Biochemist: Which surface of the target does this binder cover?

Structural biologist: The target is a cyanobacterial thioredoxin, and the 71-residue minibinder lays two helices across a patch of loops and a short helix, with an exposed tryptophan and phenylalanine among charged residues. All structures and binding changes here are computed, and none has been confirmed by measurement.

Biochemist: The target sequence is: MVLLVNDRTFNQEVLQSPVPVLVNFEAPWCGLCRIIHPLLLQFQAQCDGEVKLVRINADDNFKLANTYRLKSLPTLILIENGAVKQRLEGFRGRDDLNSALAEIRNSYTKFAKSYTTSEAASVRK

The starting binder, our current lead, is: QNHVKKLLAYRKKKSESSEFIRLKFKEDGLVEYLLEKFRTMNAEEITEYVLKMLRDIYGDDYEYKVEVELN

Here is the predicted structure of the unmutated complex.
């Protein structure tokens, strides 16, 4: 359900996108990538096209991985108008990511209130 | 599982008589996201993987050399 992007499609699908794009750099062997997948699907649905979600296999797209200086997987990069606005990396689990996703959703969508209510997010750090 | 103790990479321009130049491969974090993958690989597999990665990133105008040491 999440669009797979590569070197050939990155410019069209990400840099030239009319809406902000959250780029998920992942790999098949990445355990945390699999753990966060349900959260990313939920985020995509809640954004209702106001933020585009794509995935890139860092195991097959070394130029992109190098360009964006990946140090760990998953790494999520928010790109708006072709420019990096935010990087989400080095998080240890679902709670850290869930909080960051809620902030992005609140910034770019009108439906954030129905999902992200302040009491639903628990950030221990 | 294999832990990478040493991973060094070098390149040399094919079109010139020159020396291998060491890439700041690990210091720049270039392979850091791959270390988990490497834990299930032997030295030969890691070498071929890094060679493929270097060709994809820097192209075919260079000759590459990779040194791997595992614990």
């Amino acid at each position: 359900m999440v669009l797979l992007v590569n070197d050939r499609t990155f410019n069209q699908e990400v840099l030239q996108s009319p809406v902000p794009v959250l780029v998920n750099f992942e790999a098949p062997w990445c355990g945390l990538c699999r753990i966060i997948h349900p959260l990313l699907l939920q985020f995509q649905a809640q954004c209702d096209g106001e933020v585009k979600l794509v995935r890139i296999n860092a195991d097959d797209n070394f130029k992109l991985a190098n360009t964006y200086r990946l140090k760990s997987l998953p790494t999520l990069i928010l790109i708006e108008n072709g420019a990096v606005k935010q990087r989400l990396e080095g998080f240890r689990g679902r709670d850290d990511l869930n909080s960051a996703l809620a902030e992005i959703r609140n910034s770019y969508t009108k439906f954030a209130k129905s999902y992200t209510t302040s009491e639903a997010a628990s950030v221990r750090k | 599982q294999n832990h990478v103790k040493k991973l060094l990479a070098y390149r040399k321009k094919k079109s010139e008589s020159s020396e291998f130049i060491r890439l700041k491969f690990k210091e720049d974090g270039l392979v850091e996201y791959l270390l988990e993958k490497f834990r299930t690989m032997n030295a030969e597999e890691i070498t071929e993987y890094v060679l493929k990665m270097l060709r994809d990133i820097y192209g075919d105008d260079y000759e590459y050399k990779v040194e791997v040491e595992l614990n």

Suppose I introduce D28→Q + E36→D into the binder. What happens to binding?

Structural biologist: It is predicted to stay put. Both residues sit in the first helix. Position 28 only grazes target R69 either way, while the shorter D36 loses E36's packing on target W29, apparently at little cost.

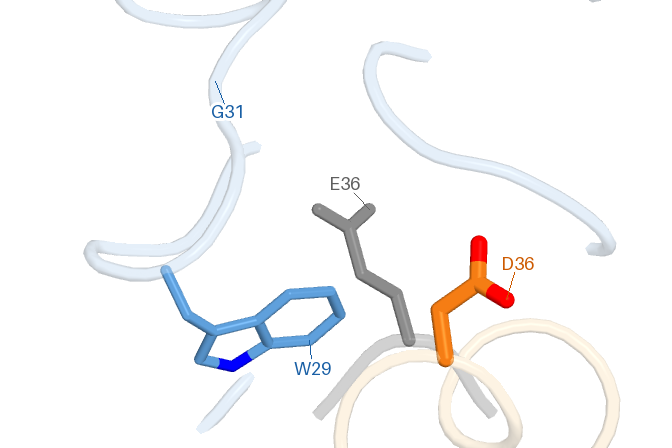
E36→D near target W29 and G31, with the old side chain gray, the new one orange and target residues blue. These views use one predicted model apiece and draw its polar contacts as dashes; some don't hold up in repeat predictions, and the text doesn't count them.

Biochemist: Would dropping Y33→D + Y49→F from the panel mean missing a better binder?

Structural biologist: No, predicted binding declines sharply, and no reliable complex emerges. Y33, in the first helix, nestles against target A58, A65 and L70 through L73, hydrogen bonding to the A58 backbone. A short, charged aspartate probably suits that largely nonpolar pocket badly, though Y49 changes too.

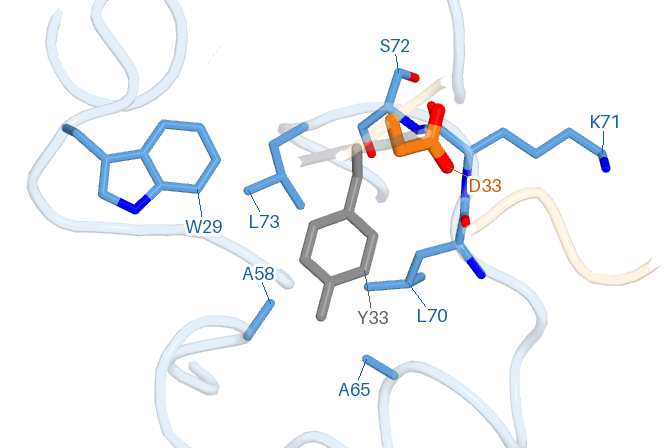
Y33→D overlaid on the earlier pose, among target W29, A58, A65 and L70 through L73.

Biochemist: Is Y49→F alone expected to increase affinity?

Structural biologist: No change is expected. This second-helix residue loses its hydrogen bond to target D59, but the ring packs on D59 and keeps touching target F62. That points to Y33→D as the source of the previous loss.

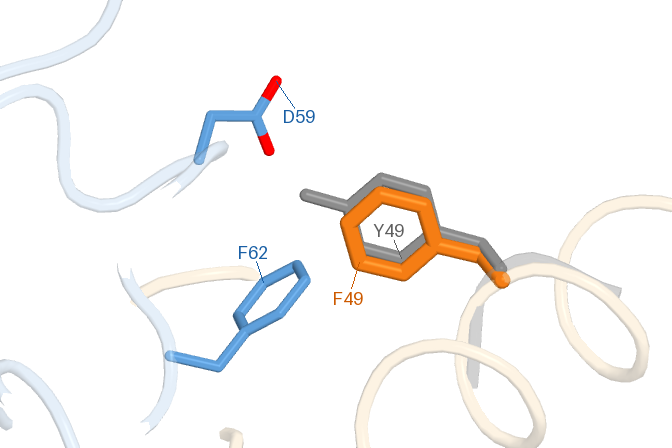
Y49→F beside target D59 and F62.

Biochemist: Is the D28→G variant stronger or weaker than the current lead?

Structural biologist: About on par, as modelled. A glancing contact with target R69 gives way to one with target K71, and binder Y33 loses its backbone hydrogen bond to K71. The aspartate seems to contribute little.

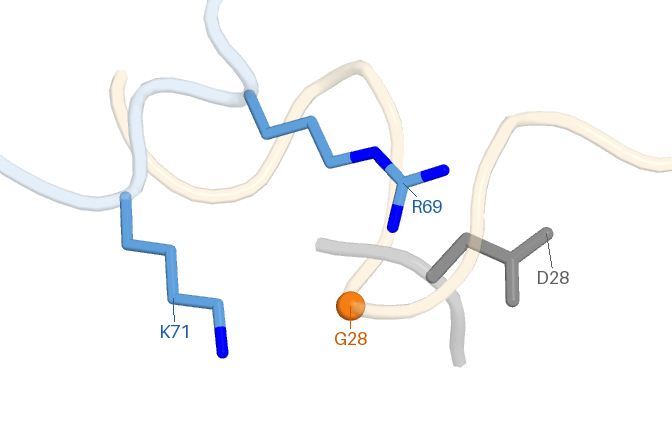
D28→G near target R69 and K71.

Biochemist: If the current lead acquired E36→K + K37→R, which way would binding move?

Structural biologist: Far downward, the prediction says, with no dependable pose. Both original residues pack on target W29, and K37 forms a salt bridge with target D59. The charge reversal or the bulkier arginine could be responsible.

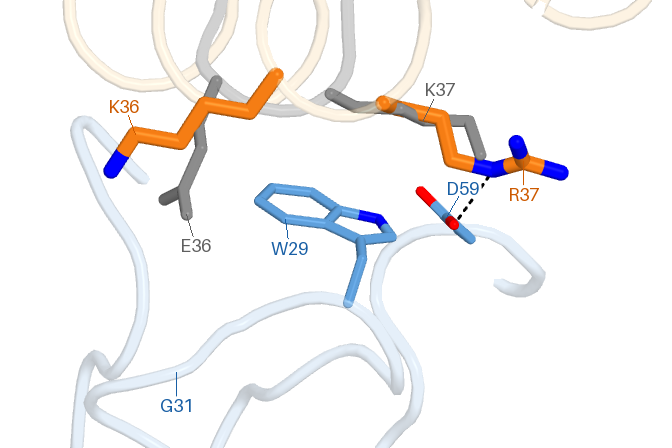
E36→K + K37→R around target W29, G31 and D59.

Biochemist: How would D28→E change engagement with the target?

Structural biologist: It leaves predicted engagement unchanged. The longer acid still only brushes target R69, so the starting design stays the current lead.

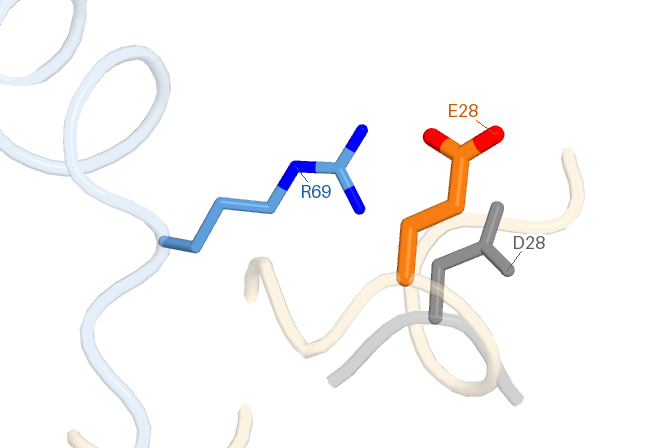
D28→E beside target R69.

Biochemist: What happens to binding with E32→Q + I57→A?

Structural biologist: Predicted binding falls steeply, and the binder has no convincing placement. E32 rests on target K71, and I57, in the second helix, packs on target F62 and N66. Alanine would remove much of that nonpolar contact, but neither edit is isolated.

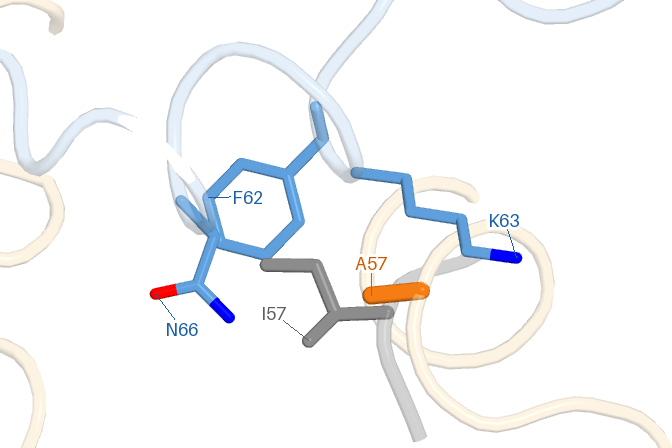
I57→A near target F62, K63 and N66.

Biochemist: I'm tempted to drop Y33→S + D56→E. Would I miss a better binder?

Structural biologist: No, binding is predicted to decline. Serine touches target W29, S72 and L73 and hydrogen bonds to the L73 backbone, but gives up A58, A65, L70 and K71. Binder L30 shifts from target N66 toward L70 and L73, while position 56, in the second helix, stays on target F62. I suspect serine underfills the pocket.

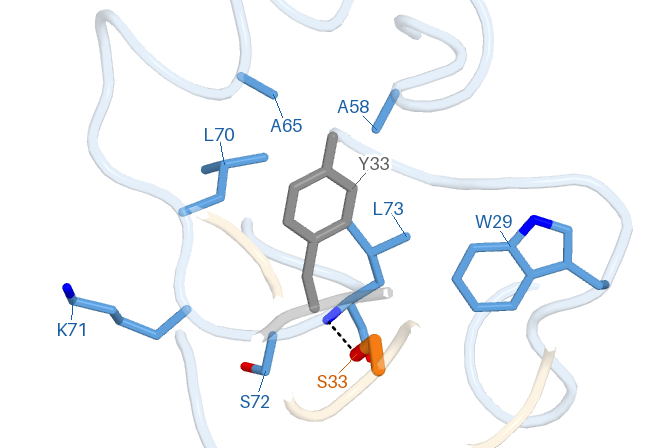
Y33→S among target W29, A58, A65 and L70 through L73.

Biochemist: Should we expect E36→L to increase affinity?

Structural biologist: No, a large decrease is expected, with no trustworthy pose. Since aspartate is tolerated without steadily touching target W29, the negative charge or polarity here may matter more than the packing.

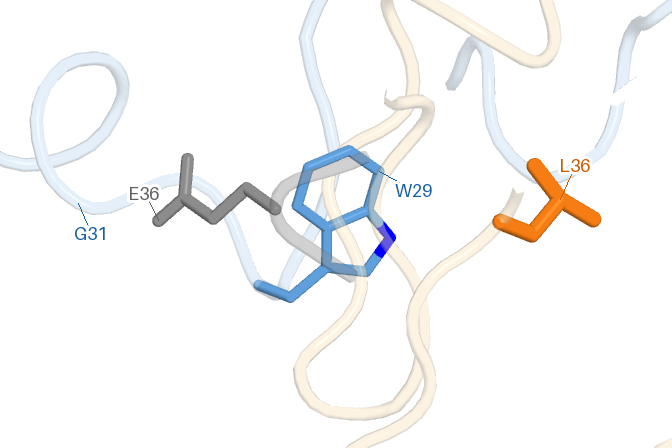
E36→L overlaid on the earlier pose, near target W29 and G31.

Biochemist: Is K26→D + E32→K stronger or weaker than the current lead?

Structural biologist: Neither, by prediction. Position 26, in the first helix, has no lasting target contact either way. K32 only skims target K71, and binder Y33 loses its backbone bond there, yet the pair of charge reversals is tolerated.

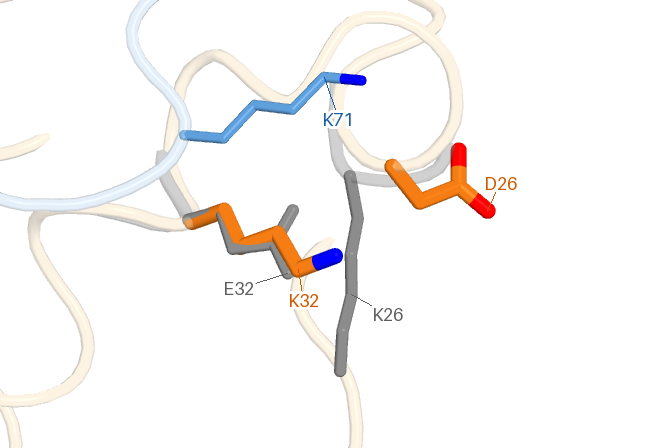
K26→D + E32→K with target K71.

Biochemist: If the current lead acquired Y49→H, where would binding go?

Structural biologist: Upward, in the prediction, so this becomes the current lead. Like tyrosine, histidine hydrogen bonds to target D59 and packs on target F62. The smaller polar ring may fit better beside the acid, but the contacts themselves don't explain the gain.

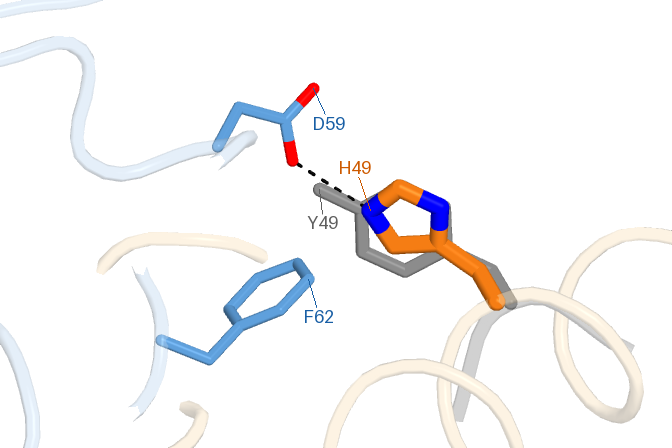
Y49→H beside target D59 and F62.

Biochemist: How would G29→Q + I57→W change engagement?

Structural biologist: It greatly weakens predicted engagement, leaving the pose uncertain. Binder G29, in the first helix, lies just within reach of target L70, and I57 sits on target F62 and N66. Either enlargement could crowd the interface.

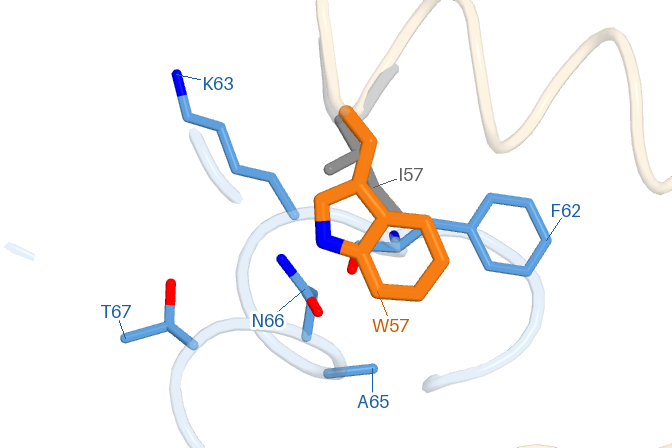
I57→W overlaid on the earlier pose, near target F62, K63, A65, N66 and T67.

Biochemist: Suppose I introduce D28→F + L34→M. What happens?

Structural biologist: Predicted binding drops heavily, and no reliable complex forms. In the current lead, D28 makes a salt bridge with target R69, and L34, also in the first helix, packs on target F62. Phenylalanine cannot keep the bridge and methionine reshapes the packing. Earlier tolerance at 28 makes me suspect L34→M, tentatively.

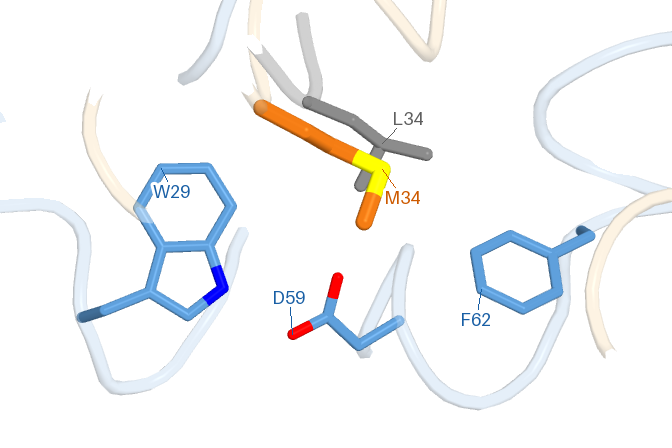
L34→M among target W29, D59 and F62.

Biochemist: Would dropping L30→Q + E32→K cost me a better binder?

Structural biologist: No, it is modelled as weaker. Q30, in the first helix, still packs on target N66, while K32 again loosens the contact with target K71. E32→K was tolerated in another pairing, so losing leucine's nonpolar surface is the likelier cause.

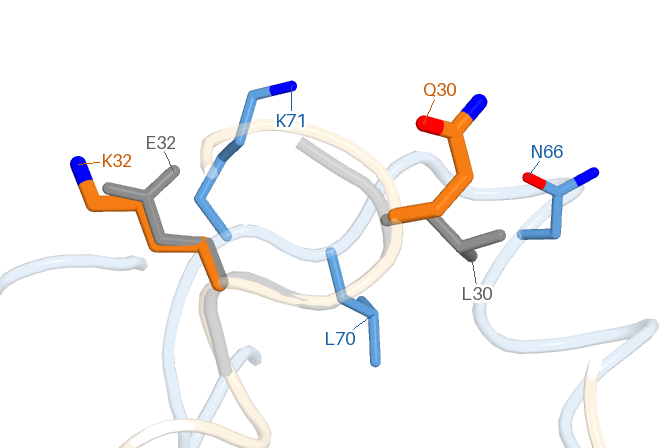
L30→Q + E32→K near target N66, L70 and K71.

Biochemist: Is G29→Q + Y33→H expected to raise affinity?

Structural biologist: No, a steep fall is expected, without a credible pose. Histidine is smaller and more polar than tyrosine and may suit the pocket between target A58 and L73 poorly. However, both variants containing G29→Q lose their pose, so crowding near target L70 could also explain it.

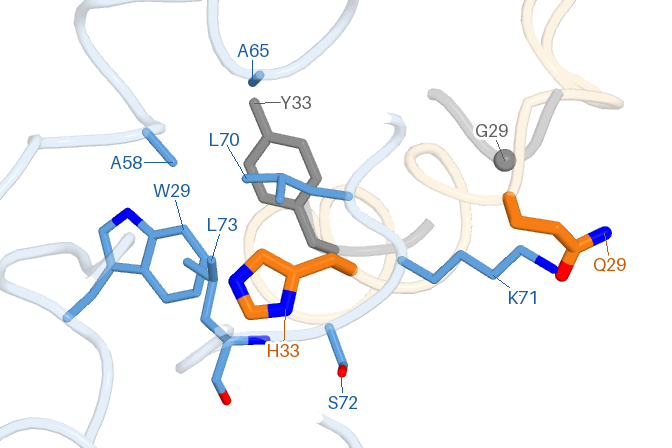
G29→Q + Y33→H overlaid on the earlier pose, with target W29, A58, A65 and L70 through L73.

Biochemist: Is Y33→M + D56→E stronger or weaker than the current lead?

Structural biologist: Stronger, as predicted, and it takes over as the current lead. Methionine loses tyrosine's A65 contact and hydrogen bond to A58, but keeps the packing on target A58 and L70 through L73, plus the backbone bond to K71. E56 adds a hydrogen bond to the target F62 backbone. Binder L30 gains target A65 and L70, and binder E36 bonds to the target G31 backbone, though binder E32 leaves K71. A flexible nonpolar side chain may let the helix settle better, but the two edits share the credit.

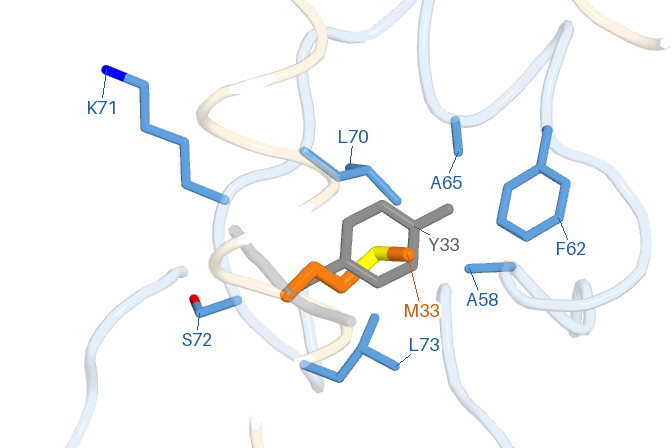
Y33→M among target A58, F62, A65 and L70 through L73.

Biochemist: If the current lead acquired K26→G, which way would binding move?

Structural biologist: Probably nowhere, as the prediction stays flat. K26 only grazes target R69, so glycine has little contact to lose.

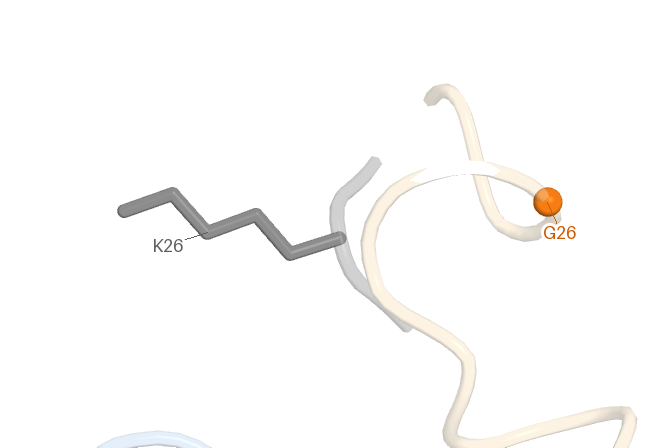
K26→G with the old binder overlaid on the new pose and no target residue close enough to draw.

Biochemist: How would E36→K + E56→K change engagement?

Structural biologist: Predicted engagement weakens drastically, and no pose is dependable. These glutamates pack on target W29 and F62 and hydrogen bond to the backbones of target G31 and F62. Lysine cannot accept hydrogen bonds as a carboxylate does, which may explain the loss, though the edits can't be separated.

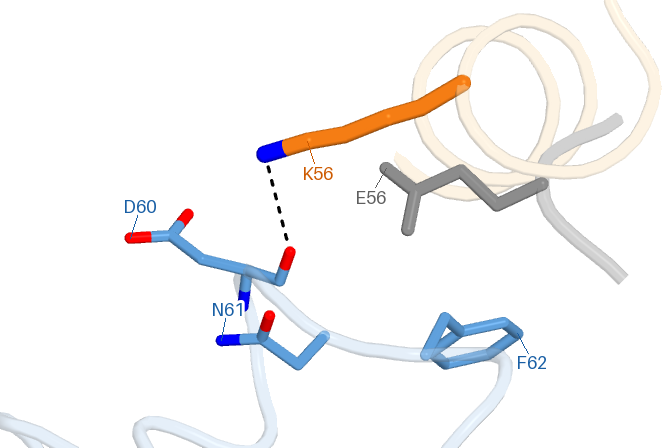
E56→K near target D60, N61 and F62.

Biochemist: What happens to binding if I introduce R11→K + F25→E?

Structural biologist: Predicted binding increases, making this the current lead. Neither position 11, in a strand, nor 25, in a loop, steadily touches the target before or after. Binder H49 loses its packing on target F62, and binder E56 comes near the like-charged target D7. These contacts don't account for the gain.

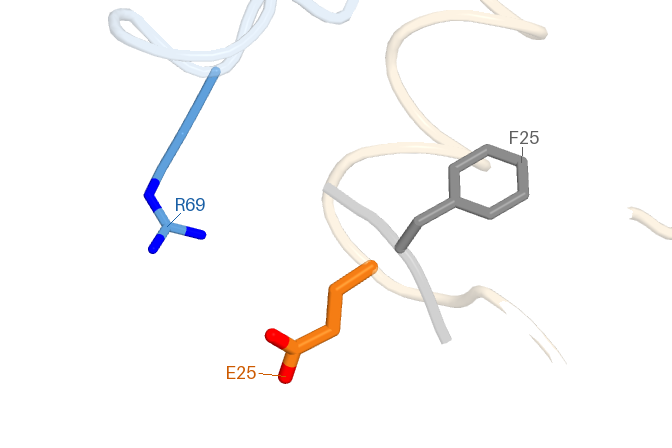
F25→E near target R69, with the old binder overlaid on the new pose.

Biochemist: Which design comes out best overall?

Structural biologist: That one, carrying R11→K + F25→E + Y33→M + Y49→H + D56→E. It is predicted to bind far better than the start, with a confidently modelled interface.

Its sequence is: QNHVKKLLAYKKKKSESSEFIRLKEKEDGLVEMLLEKFRTMNAEEITEHVLKMLREIYGDDYEYKVEVELN

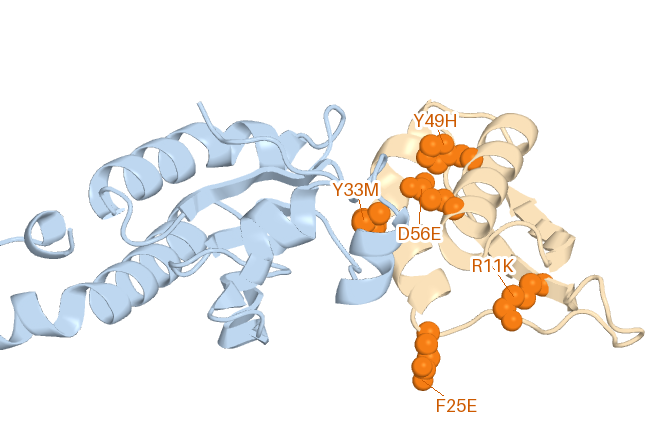
The final complex, with the target pale blue, the binder pale orange and side chains that differ from the start as orange spheres.

Biochemist: So what does this target want from a binder?

Structural biologist: The predictions favor a nonpolar center with polar anchors around it. Binder position 33 needs a sizable hydrophobic side chain against target A58 and L70 through L73, with methionine in the best design and L30 alongside. Binder L34, M53 and I57 cover target F62, although their individual contributions aren't isolated.

Around that center, they favor an acid at binder position 36 near target W29 and G31, binder K37 and H49 facing target D59, and binder E56 reaching the target F62 backbone. Binder positions 26, 28 and 32 look more forgiving. Avoid small or charged residues at 33, and leucine or lysine at 36. On the weaker evidence of paired edits, also avoid enlarging G29, making 30 polar, replacing L34, resizing I57 or putting a positive charge at 56.